An exposed strand edge poses a mixed chemical problem: its backbone needs hydrogen-bond partners, while the side chains around it need matching in shape and polarity. The site considered here, on a DUF1838 domain-containing protein from Actinomycetes, sets such an edge among aliphatic residues, threonines and scattered charges.

Target sequence: MARKPRSTVRAALAASVATLAVAATLSGSAQAHPAPAPTDPGSLFASLSDPNARLFLQTLGRPDGRDMVFRISGSVLDQVSGNAYGAALPHGAKLFGFEGYNIRRLYRQPGTDDVYQLSREIVFYTDPVTGKRLTEWTNPLDGRTRPLPPVNNEHVNGHYRIKGGKLYSVLGTAEVPLDTAVVPKTIHDQLVWTTDAAPLYDLRTRYRIPETFGLVDNTYASWELFDFYVDRDEARARDNARQVPKGAMEVTNSWTRNGPYIPAMCIAETGSPGNLVYHARSWSLDSFDALEPWLKDIVRAEYPLYRHAPDAVDPAPNDTTWTSFYRQELAPKNVTWKQWCDNGGR

Starting minibinder, 92 residues: MTDKEAKELMKEIYDIVINNDQNASRYKIKDLLLEKDLFLEIIMFGPIIIIGLNTGDIVIVDLNPETEKVSYRSSEDLDKVITLTFDELDEM

Folding the sequences together gives this model.
């Protein structure tokens, strides 16, 4: 086999920029400890001498330590040609709208350089034509209608560390340098940067659940791309402020994921993974109260935990669509995924 | 892991990465780690490869094209960094 030229390989490696959001999804072994009530994390902001680290921090949460919301709005599409949908709409069919939010806050552990992003994420699937919330879905392959629970990720925590005025992602006991991860360019009046990540893991061993959801070789694999946009003058003003910047920085994000079918679809993966494409936009809001009334109403009535970011570091692995589905739909019903699918979600 | 074993792993990962795209590389690294009975998880981003081992340890391999060096760090010894140049790896 002919070896690729070194210059081509080096360019490909340099074009791959790590994202810290995906690094947070790998952090499953954090020690439990209570987070204190939100205090002035201004020492956190002032402790970062790298302006790119200060910029990145403000995408993780508010420098004042209060709740910050990232509203998420987008679509989920069937990607794989020749998959179960291939006969009628084999490529790019929009399966769902995707509407929800992540709620997060920053917390610096007292007396240390450890910084936590504490978050929860809830996202509802919607009818691709009407935009109305779906609570069930009819699989066209078997004609069965089953419950369609939301993305219900009660804790999604990130662990970071300040060292030498820079920010590191912490995974277990290892520190991943981030000084090459956020390299903004100025385009017109905005700071713009791109990150991507390609996680690969075994669900059973990673999350210690007795379920594989029909994944090929029991392996979860995804690829994610993030584009970030921040007003240059706002970022500059926040850096020059005499006081800790108040409120959320205005951040817009474009997000794309290629990943496997979700559990509620009851479609086993065959061959190559990555049968879904997610494409969404997200944008920062100051608080839960800034969300649309329909989202606030559902959350108040059905998911009141999501009114606030977590107030403690949970030592359990971060939630995913997979673990939350297992805990809510399989374990309480004492069924396997296959049984759940065969019994109409009962 | 001994220094010799770490350098051998650095070489194996380097050879995979320089001959494959990112997606193929993560699957080939998975197969490599499965053969060693070590695989738990991989994330690739930029020049950095983070490997969770089934032992509970974390390995970080940084293939830096700007400096033309590969570095290896392990949670077994946080102060130890093993570094090899691309030229050294090519000669192995």
């Amino acid at each position: 086999m002919a070896r690729k030229p070194r210059s081509t390989v080096r360019a490909a490696l340099a074009a791959s920029v790590a994202t810290l959001a995906v690094a947070a999804t790998l952090s499953g072994s954090a020690q439990a400890h209570p987070a204190p009530a939100p205090t002035d994390p201004g020492s956190l902001f002032a402790s970062l001498s790298d302006p790119n680290a200060r910029l990145f921090l403000q995408t993780l949460g508010r420098p004042d330590g209060r709740d910050m919301v990232f509203r998420i709005s987008g679509s989920v599409l069937d990607q794989v040609s020749g998959n179960a949908y291939g006969a009628a709409l084999p490529h790019g069919a929009k399966l769902f709208g995707f509407e929800g939010y992540n709620i997060r806050r920053l917390y610096r552990q007292p007396g240390t350089d450890d910084v936590y992003q504490l978050s929860r994420e809830i996202v509802f699937y919607t009818d691709p034509v009407t935009g109305k919330r779906l609570t069930e879905w009819t699989n066209p392959l078997d004609g069965r209608t089953r419950p369609l629970p939301p993305v219900n990720n009660e804790h999604v925590n990130g662990h970071y560390r300040i060292k030498g005025g820079k920010l590191y992602s912490v995974l277990g006991t290892a520190e991943v340098p981030l000084d090459t991860a956020v390299v903004p360019k100025t385009i017109h009046d905005q700071l713009v940067w791109t990150t991507d990540a390609a996680p690969l893991y075994d669900l059973r061993t990673r999350y210690r659940i007795p379920e594989t959801f029909g994944l090929v070789d029991n392996t979860y694999a995804s690829w994610e791309l993030f584009d970030f946009y921040v007003d240059r003058d706002e970022a500059r003003a926040r850096d020059n402020a005499r006081q800790v910047p108040k409120g959320a920085m205005e951040v817009t994000n474009s997000w794309t994921r290629n990943g496997p079918y979700i559990p509620a679809m009851c479609i086993a993966e065959t061959g190559s993974p990555g049968n879904l494409v997610y494409h969404a936009r997200s944008w920062s809001l100051d608080s839960f109260d800034a969300l649309e009334p329909w989202l606030k109403d559902i959350v108040r009535a059905e998911y009141p935990l999501y009114r606030h970011a977590p107030d403690a570091v949970d030592p359990a692995p971060n939630d995913t669509t997979w673990t939350s589905f297992y805990r809510q739909e399989l374990a309480p019903k004492n069924v396997t995924w296959k049984q759940w699918c065969d019994n109409g979600g009962r | 892991m001994t220094d010799k074993e770490a350098k051998e792993l650095m070489k194996e990962i380097y050879d995979i990465v320089i001959n494959n795209d990112q997606n193929a590389s993560r699957y080939k690294i998975k197969d490599l780690l499965l053969e060693k009975d070590l695989f738990l998880e991989i994330i690739m981003f930029g020049p950095i490869i983070i490997i969770g081992l089934n032992t509970g340890d974390i390995v970080i391999v940084d293939l830096n094209p700007e400096t033309e060096k590969v570095s290896y760090r392990s949670s077994e010894d946080l102060d130890k960094v093993i570094t090899l140049t691309f030229d050294e790896l090519d000669e192995m």

All structures and effects described here are computed predictions, and none has been confirmed by experiment.

In the starting model, the binder's first strand pairs with the target backbone, Ile42 with target Leu200 and Met44 with target Ala198. Its second helix covers the Leu200 side chain, and its later strands meet the target between Leu171 and Glu175. Each round makes one or more substitutions in the running best, initially this design, and is compared with it.

Round 1 changes Ile18 to Met and Tyr27 to Val, and is predicted to be strongly deleterious. Tyr27, on the second helix, rests against target Leu200, whereas Ile18, on the first helix, has no consistent contact with the target. The variant cannot be placed reliably, so its new contacts are unknown. Valine may be too short to reach the leucine, and its branching suits a helix poorly, but either substitution could be responsible.

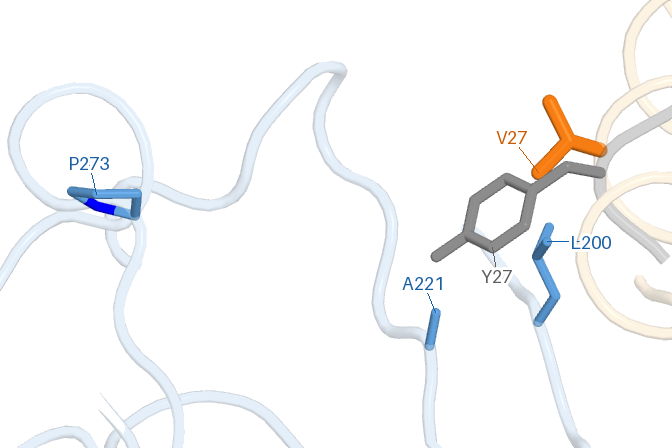
Tyr27 to Val beside target Leu200, Ala221 and Pro273, with the old side chain in gray, the new one in orange and target residues in blue. Dashes in these pictures mark polar contacts in a single prediction; the text counts only contacts that most of the models share.

Round 2 combines Phe45 to Tyr with Gly46 to Ser, for a neutral predicted effect. The binder shifts, and the ring at position 45, at the end of the first strand, trades target Val176 for Ala197. The serine in the following loop only grazes target Asp196. One small hydrophobic contact seems to replace another, and the starting design remains the running best.

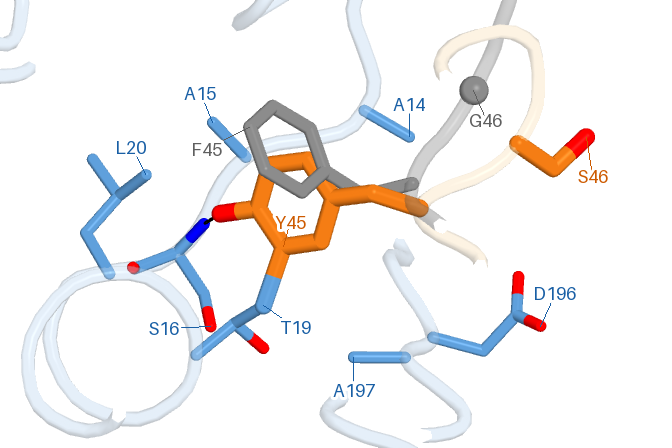
Phe45 to Tyr and Gly46 to Ser, with target residues including Asp196 and Ala197.

In round 3, Tyr27 to Val and Leu40 to Ile are together predicted to be highly deleterious. The original residues touch target Leu200 and Thr205 respectively, Leu40 from the start of the first strand, and the variant has no dependable placement. Val27 is common to this round and round 1, which casts suspicion on it, although it is never tested alone.

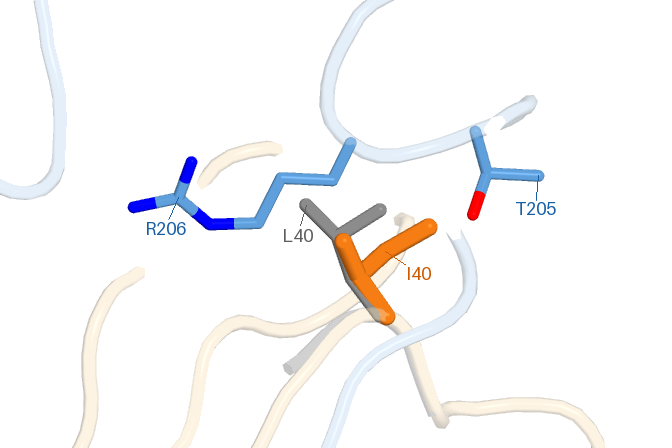
Leu40 to Ile near target Thr205 and Arg206.

Round 4 brings Met44 to Leu and Ile58 to Ser, a pair predicted to be strongly beneficial. Leu44 keeps the backbone hydrogen bond to target Ala198 and adds packing against that residue. On the third strand, Ile58 lies against target Leu171, whereas Ser58 hydrogen-bonds to target Thr173 and sits against Ala174. Binder Phe45 also gains contact with target Leu178. A small hydroxyl side chain plausibly suits the neighboring threonine, though the benefit cannot be divided between the substitutions. Both are carried forward.

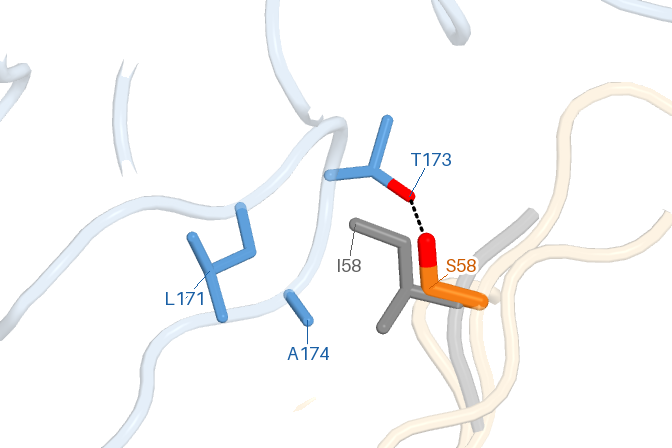
Ile58 to Ser with target Leu171, Thr173 and Ala174.

Round 5, Arg26 to Met with Ile50 to Leu, is predicted to be neutral. From the second helix, Arg26 hydrogen-bonds to the backbone of target Pro199 and Ser222 and leans on Ala198 and Leu200. Methionine retains only the Leu200 contact. On the second strand, Leu50 keeps target Leu171 but loses Val176, and binder Phe45 parts from target Leu178. A new hydrogen bond from the Ser58 backbone to target Thr173 may partly compensate. Neither substitution is kept.

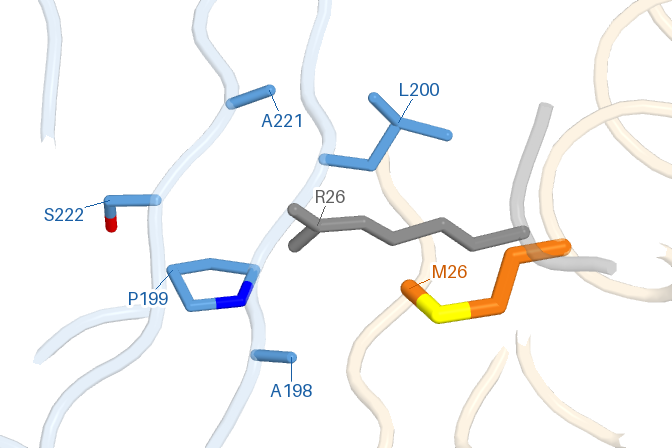
Arg26 to Met among target Ala198, Pro199, Leu200 and Ser222.

Round 6 changes only Leu44 to Gly, and the prediction is beneficial. The backbone bond to target Ala198 survives while the side-chain packing disappears. As the binder shifts, its Arg26 also loses contact with target Pro199, Leu200 and Ser222. These losses do not explain the improvement. Gly44 joins Ser58 in the running best.

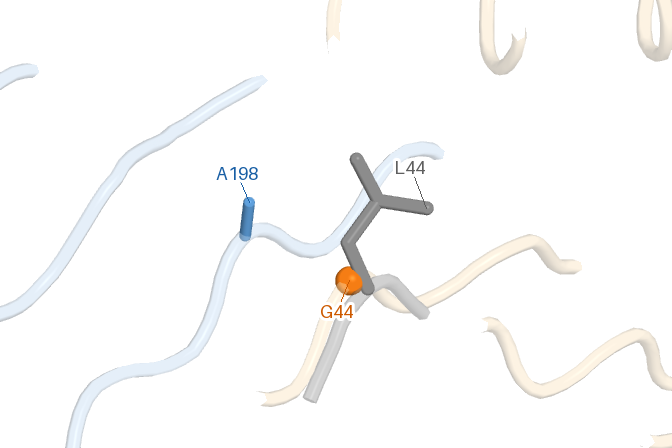
Leu44 to Gly opposite target Ala198.

For round 7, Arg26 to Trp and Leu78 to Asn, a large deleterious effect is predicted. Tryptophan still lies against target Ala198 but lacks the hydrogen bond that arginine now makes to its backbone. Leu78 rests on target Thr173 from a loop, and asparagine hardly reaches it. In the shifted complex, binder Phe39 gains packing against target Leu200 as Lys30 and Ile42 lose theirs, and Phe45 leaves target Leu178. The bulky indole, the loss of a nonpolar loop contact, or both may be to blame.

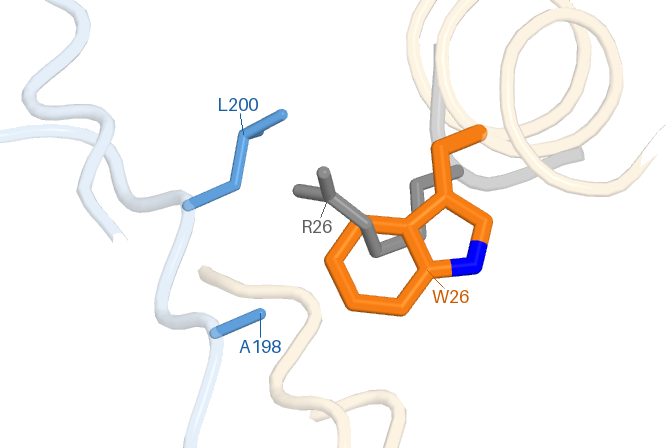
Arg26 to Trp next to target Ala198 and Leu200.

Round 8 tests Gly44 to Phe, which is predicted to be neutral. The backbone again pairs with target Ala198. With a shift in position, binder Arg26 regains target Leu200 and Ser222 and Phe39 meets Leu200, while Ile42 loses its packing there and Phe45 loses target Leu178. Since a large ring does about as well as glycine, smallness alone is unlikely to explain round 6. Gly44 stays.

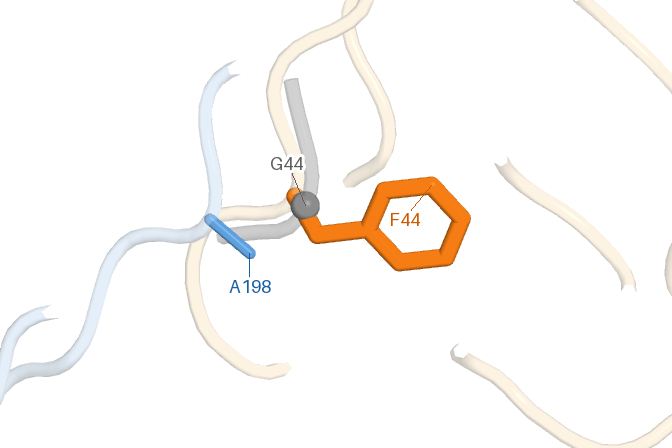
Gly44 to Phe opposite target Ala198.

Gly44 to Val and Phe45 to Val make up round 9, whose predicted effect is neutral. Val44 preserves the bond to target Ala198. Phe45 reaches target Val176, Leu178 and Ala181, but the shorter valine merely brushes Asp196 and Ala197. The binder moves and its Arg26 recovers target Pro199, Leu200 and Ser222, perhaps offsetting the lost packing. The running best is unchanged.

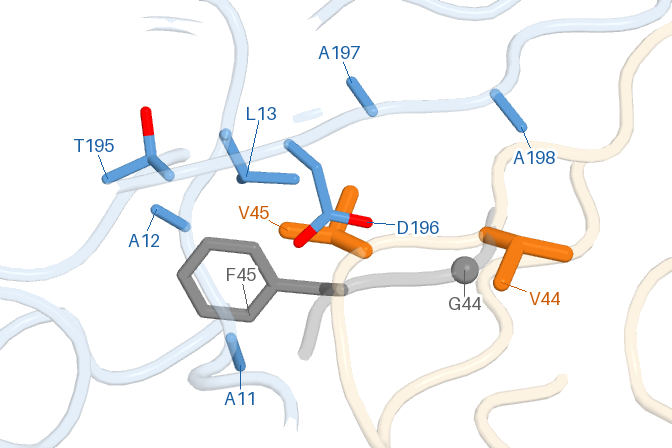
Gly44 to Val and Phe45 to Val, with target residues including Thr195 through Ala198.

Round 10 introduces Ile42 to Phe and Ile48 to Phe, and is predicted to be beneficial. On the second strand, Ile48 scarcely meets target Val176, whereas Phe48 spreads over Val176, Pro177 and Ala181. Phe42 keeps the backbone bond to target Leu200 without the isoleucine's packing. In the adjusted complex, binder Arg26 exchanges target Ala198 for Pro199, Leu200 and Ser222, and Lys30 loses a salt bridge to target Asp217. Fuller coverage of a nonpolar patch is a plausible reason for the gain, but neither phenylalanine is tested separately. Both enter the running best.

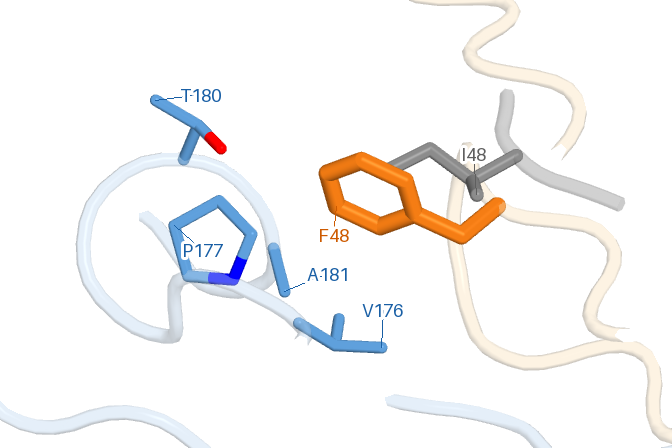
Ile48 to Phe with target Val176, Pro177, Thr180 and Ala181.

In round 11, Leu53 to Val is predicted to be severely deleterious. Leu53 belongs to the second strand and makes no persistent target contact, yet the variant cannot be positioned with confidence. Interface contacts offer no explanation, although an effect on the binder's own packing is possible.

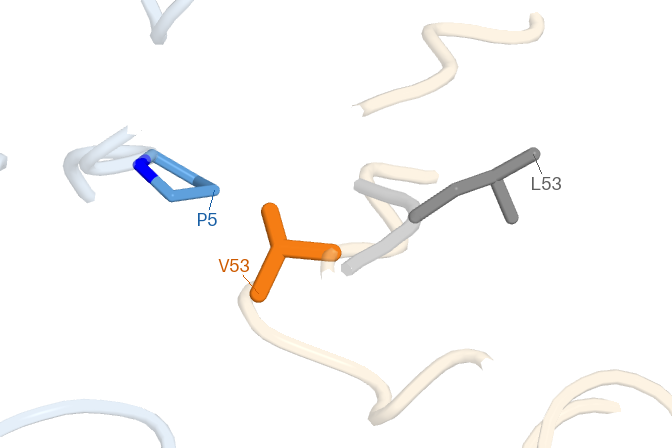
Leu53 to Val, shown with target Pro5.

Round 12 changes Gly46 to Tyr, with a strongly deleterious predicted result. In the running best, this loop glycine extends the backbone pairing to target Asp196. Tyrosine lies against target Asp196 and Trp223 and retains hydrogen bonding to the aspartate, but the backbone-to-backbone bond is lost and the binder adopts a different pose. Serine is tolerated here in round 2, in another background, so the problem may be bulk more than a strict need for glycine.

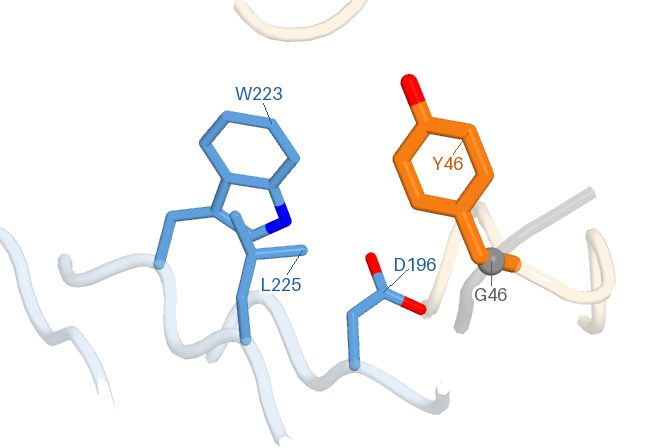
Gly46 to Tyr near target Asp196, Trp223 and Leu225.

Round 13 pairs Ile43 to Val with Gly46 to Tyr and is predicted to be highly deleterious. Ile43, on the first strand, only skims target Ala198 and Pro199, while Val43 packs and pairs its backbone with Ala198. Tyr46 loses the glycine's hydrogen bonds to target Asp196 and makes just glancing contacts. Binder Leu40 and Phe45 gain contacts as the pose slides, but Lys30 loses its bond to target Thr219 and Phe39 leaves target Leu200 and Tyr201. Given round 12, the tyrosine is the likely cause, and Val43 does not rescue it.

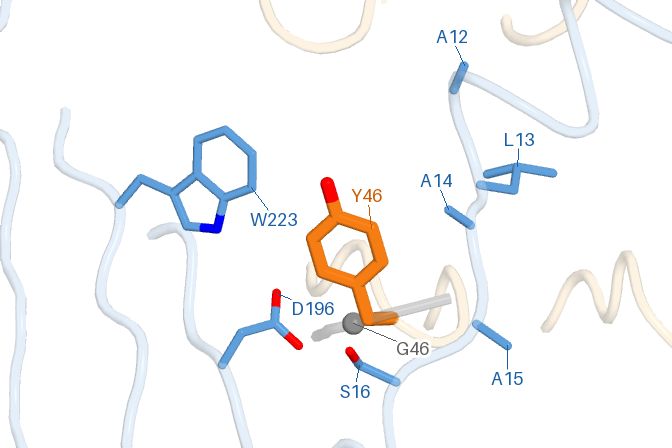
Gly46 to Tyr, with target residues including Ala12, Asp196 and Trp223.

Round 14 takes Leu40 to Gly and Glu41 to Gly, and the predicted effect is large and deleterious. Leu40 lies against target Thr205 and Arg206, and Glu41 forms a salt bridge with that arginine. The glycines leave only faint contacts, and the shifted binder also loses a Gly46 hydrogen bond to target Asp196 and the packing of Pro47 against target Ala181. Lost packing, lost charge pairing and a more flexible strand could all contribute.

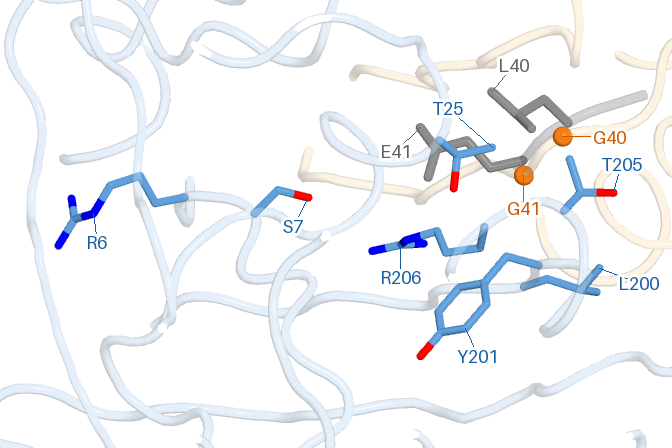
Leu40 to Gly and Glu41 to Gly, with target residues including Leu200, Tyr201, Thr205 and Arg206.

Round 15, Thr55 to Ile, is predicted to be strongly deleterious. Thr55 sits in the loop between the second and third strands with no regular target contact, and no reliable complex emerges for the variant. The contacts leave this unexplained, though the hydroxyl may help shape the turn.

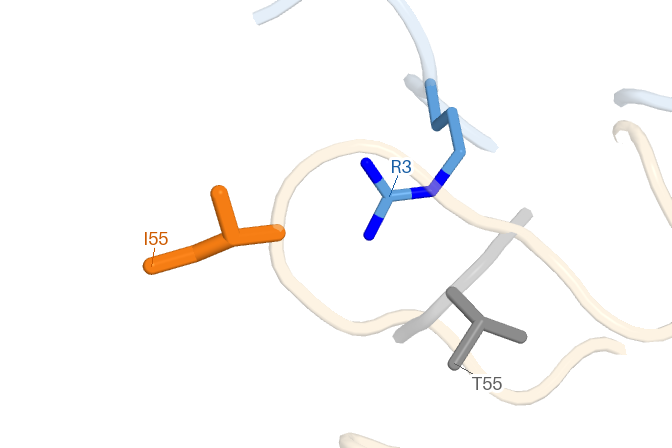
Thr55 to Ile, shown with target Arg3.

The best design overall is that of round 10. It differs from the start by Ile42 to Phe, Met44 to Gly, Ile48 to Phe and Ile58 to Ser, ranks far above it, and has a confidently predicted interface.

Final sequence: MTDKEAKELMKEIYDIVINNDQNASRYKIKDLLLEKDLFLEFIGFGPFIIIGLNTGDSVIVDLNPETEKVSYRSSEDLDKVITLTFDELDEM

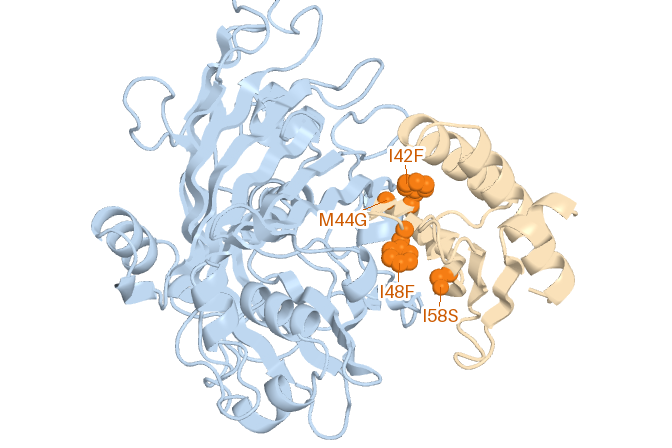
The whole final complex, with the target in pale blue, the binder in pale orange and side chains that differ from the start as orange spheres.

The predictions favor a binder whose backbone at positions 42, 44 and 46 pairs with target Leu200, Ala198 and Asp196. Position 44 accepts glycine, phenylalanine or valine, while position 46 appears to need a small residue. At one end of this pairing, binder Arg26, Tyr27, Lys30 and Phe39 surround target Leu200 with long or aromatic side chains, and a nonpolar Leu40 and acidic Glu41 meet target Thr205 and Arg206. At the other, the favored design lays aromatic rings from positions 45 and 48 over the patch around target Val176 and Ala181, although the ring at 45 seems replaceable. Beside target Thr173, it places a small hydroxyl at position 58 and a leucine at 78.

The predictions disfavor tyrosine at binder position 46 and, on the evidence of paired substitutions, valine at 27, glycines at 40 and 41, and tryptophan at 26 with asparagine at 78. They also favor retaining binder Leu53 and Thr55, even though neither makes steady contact with the target.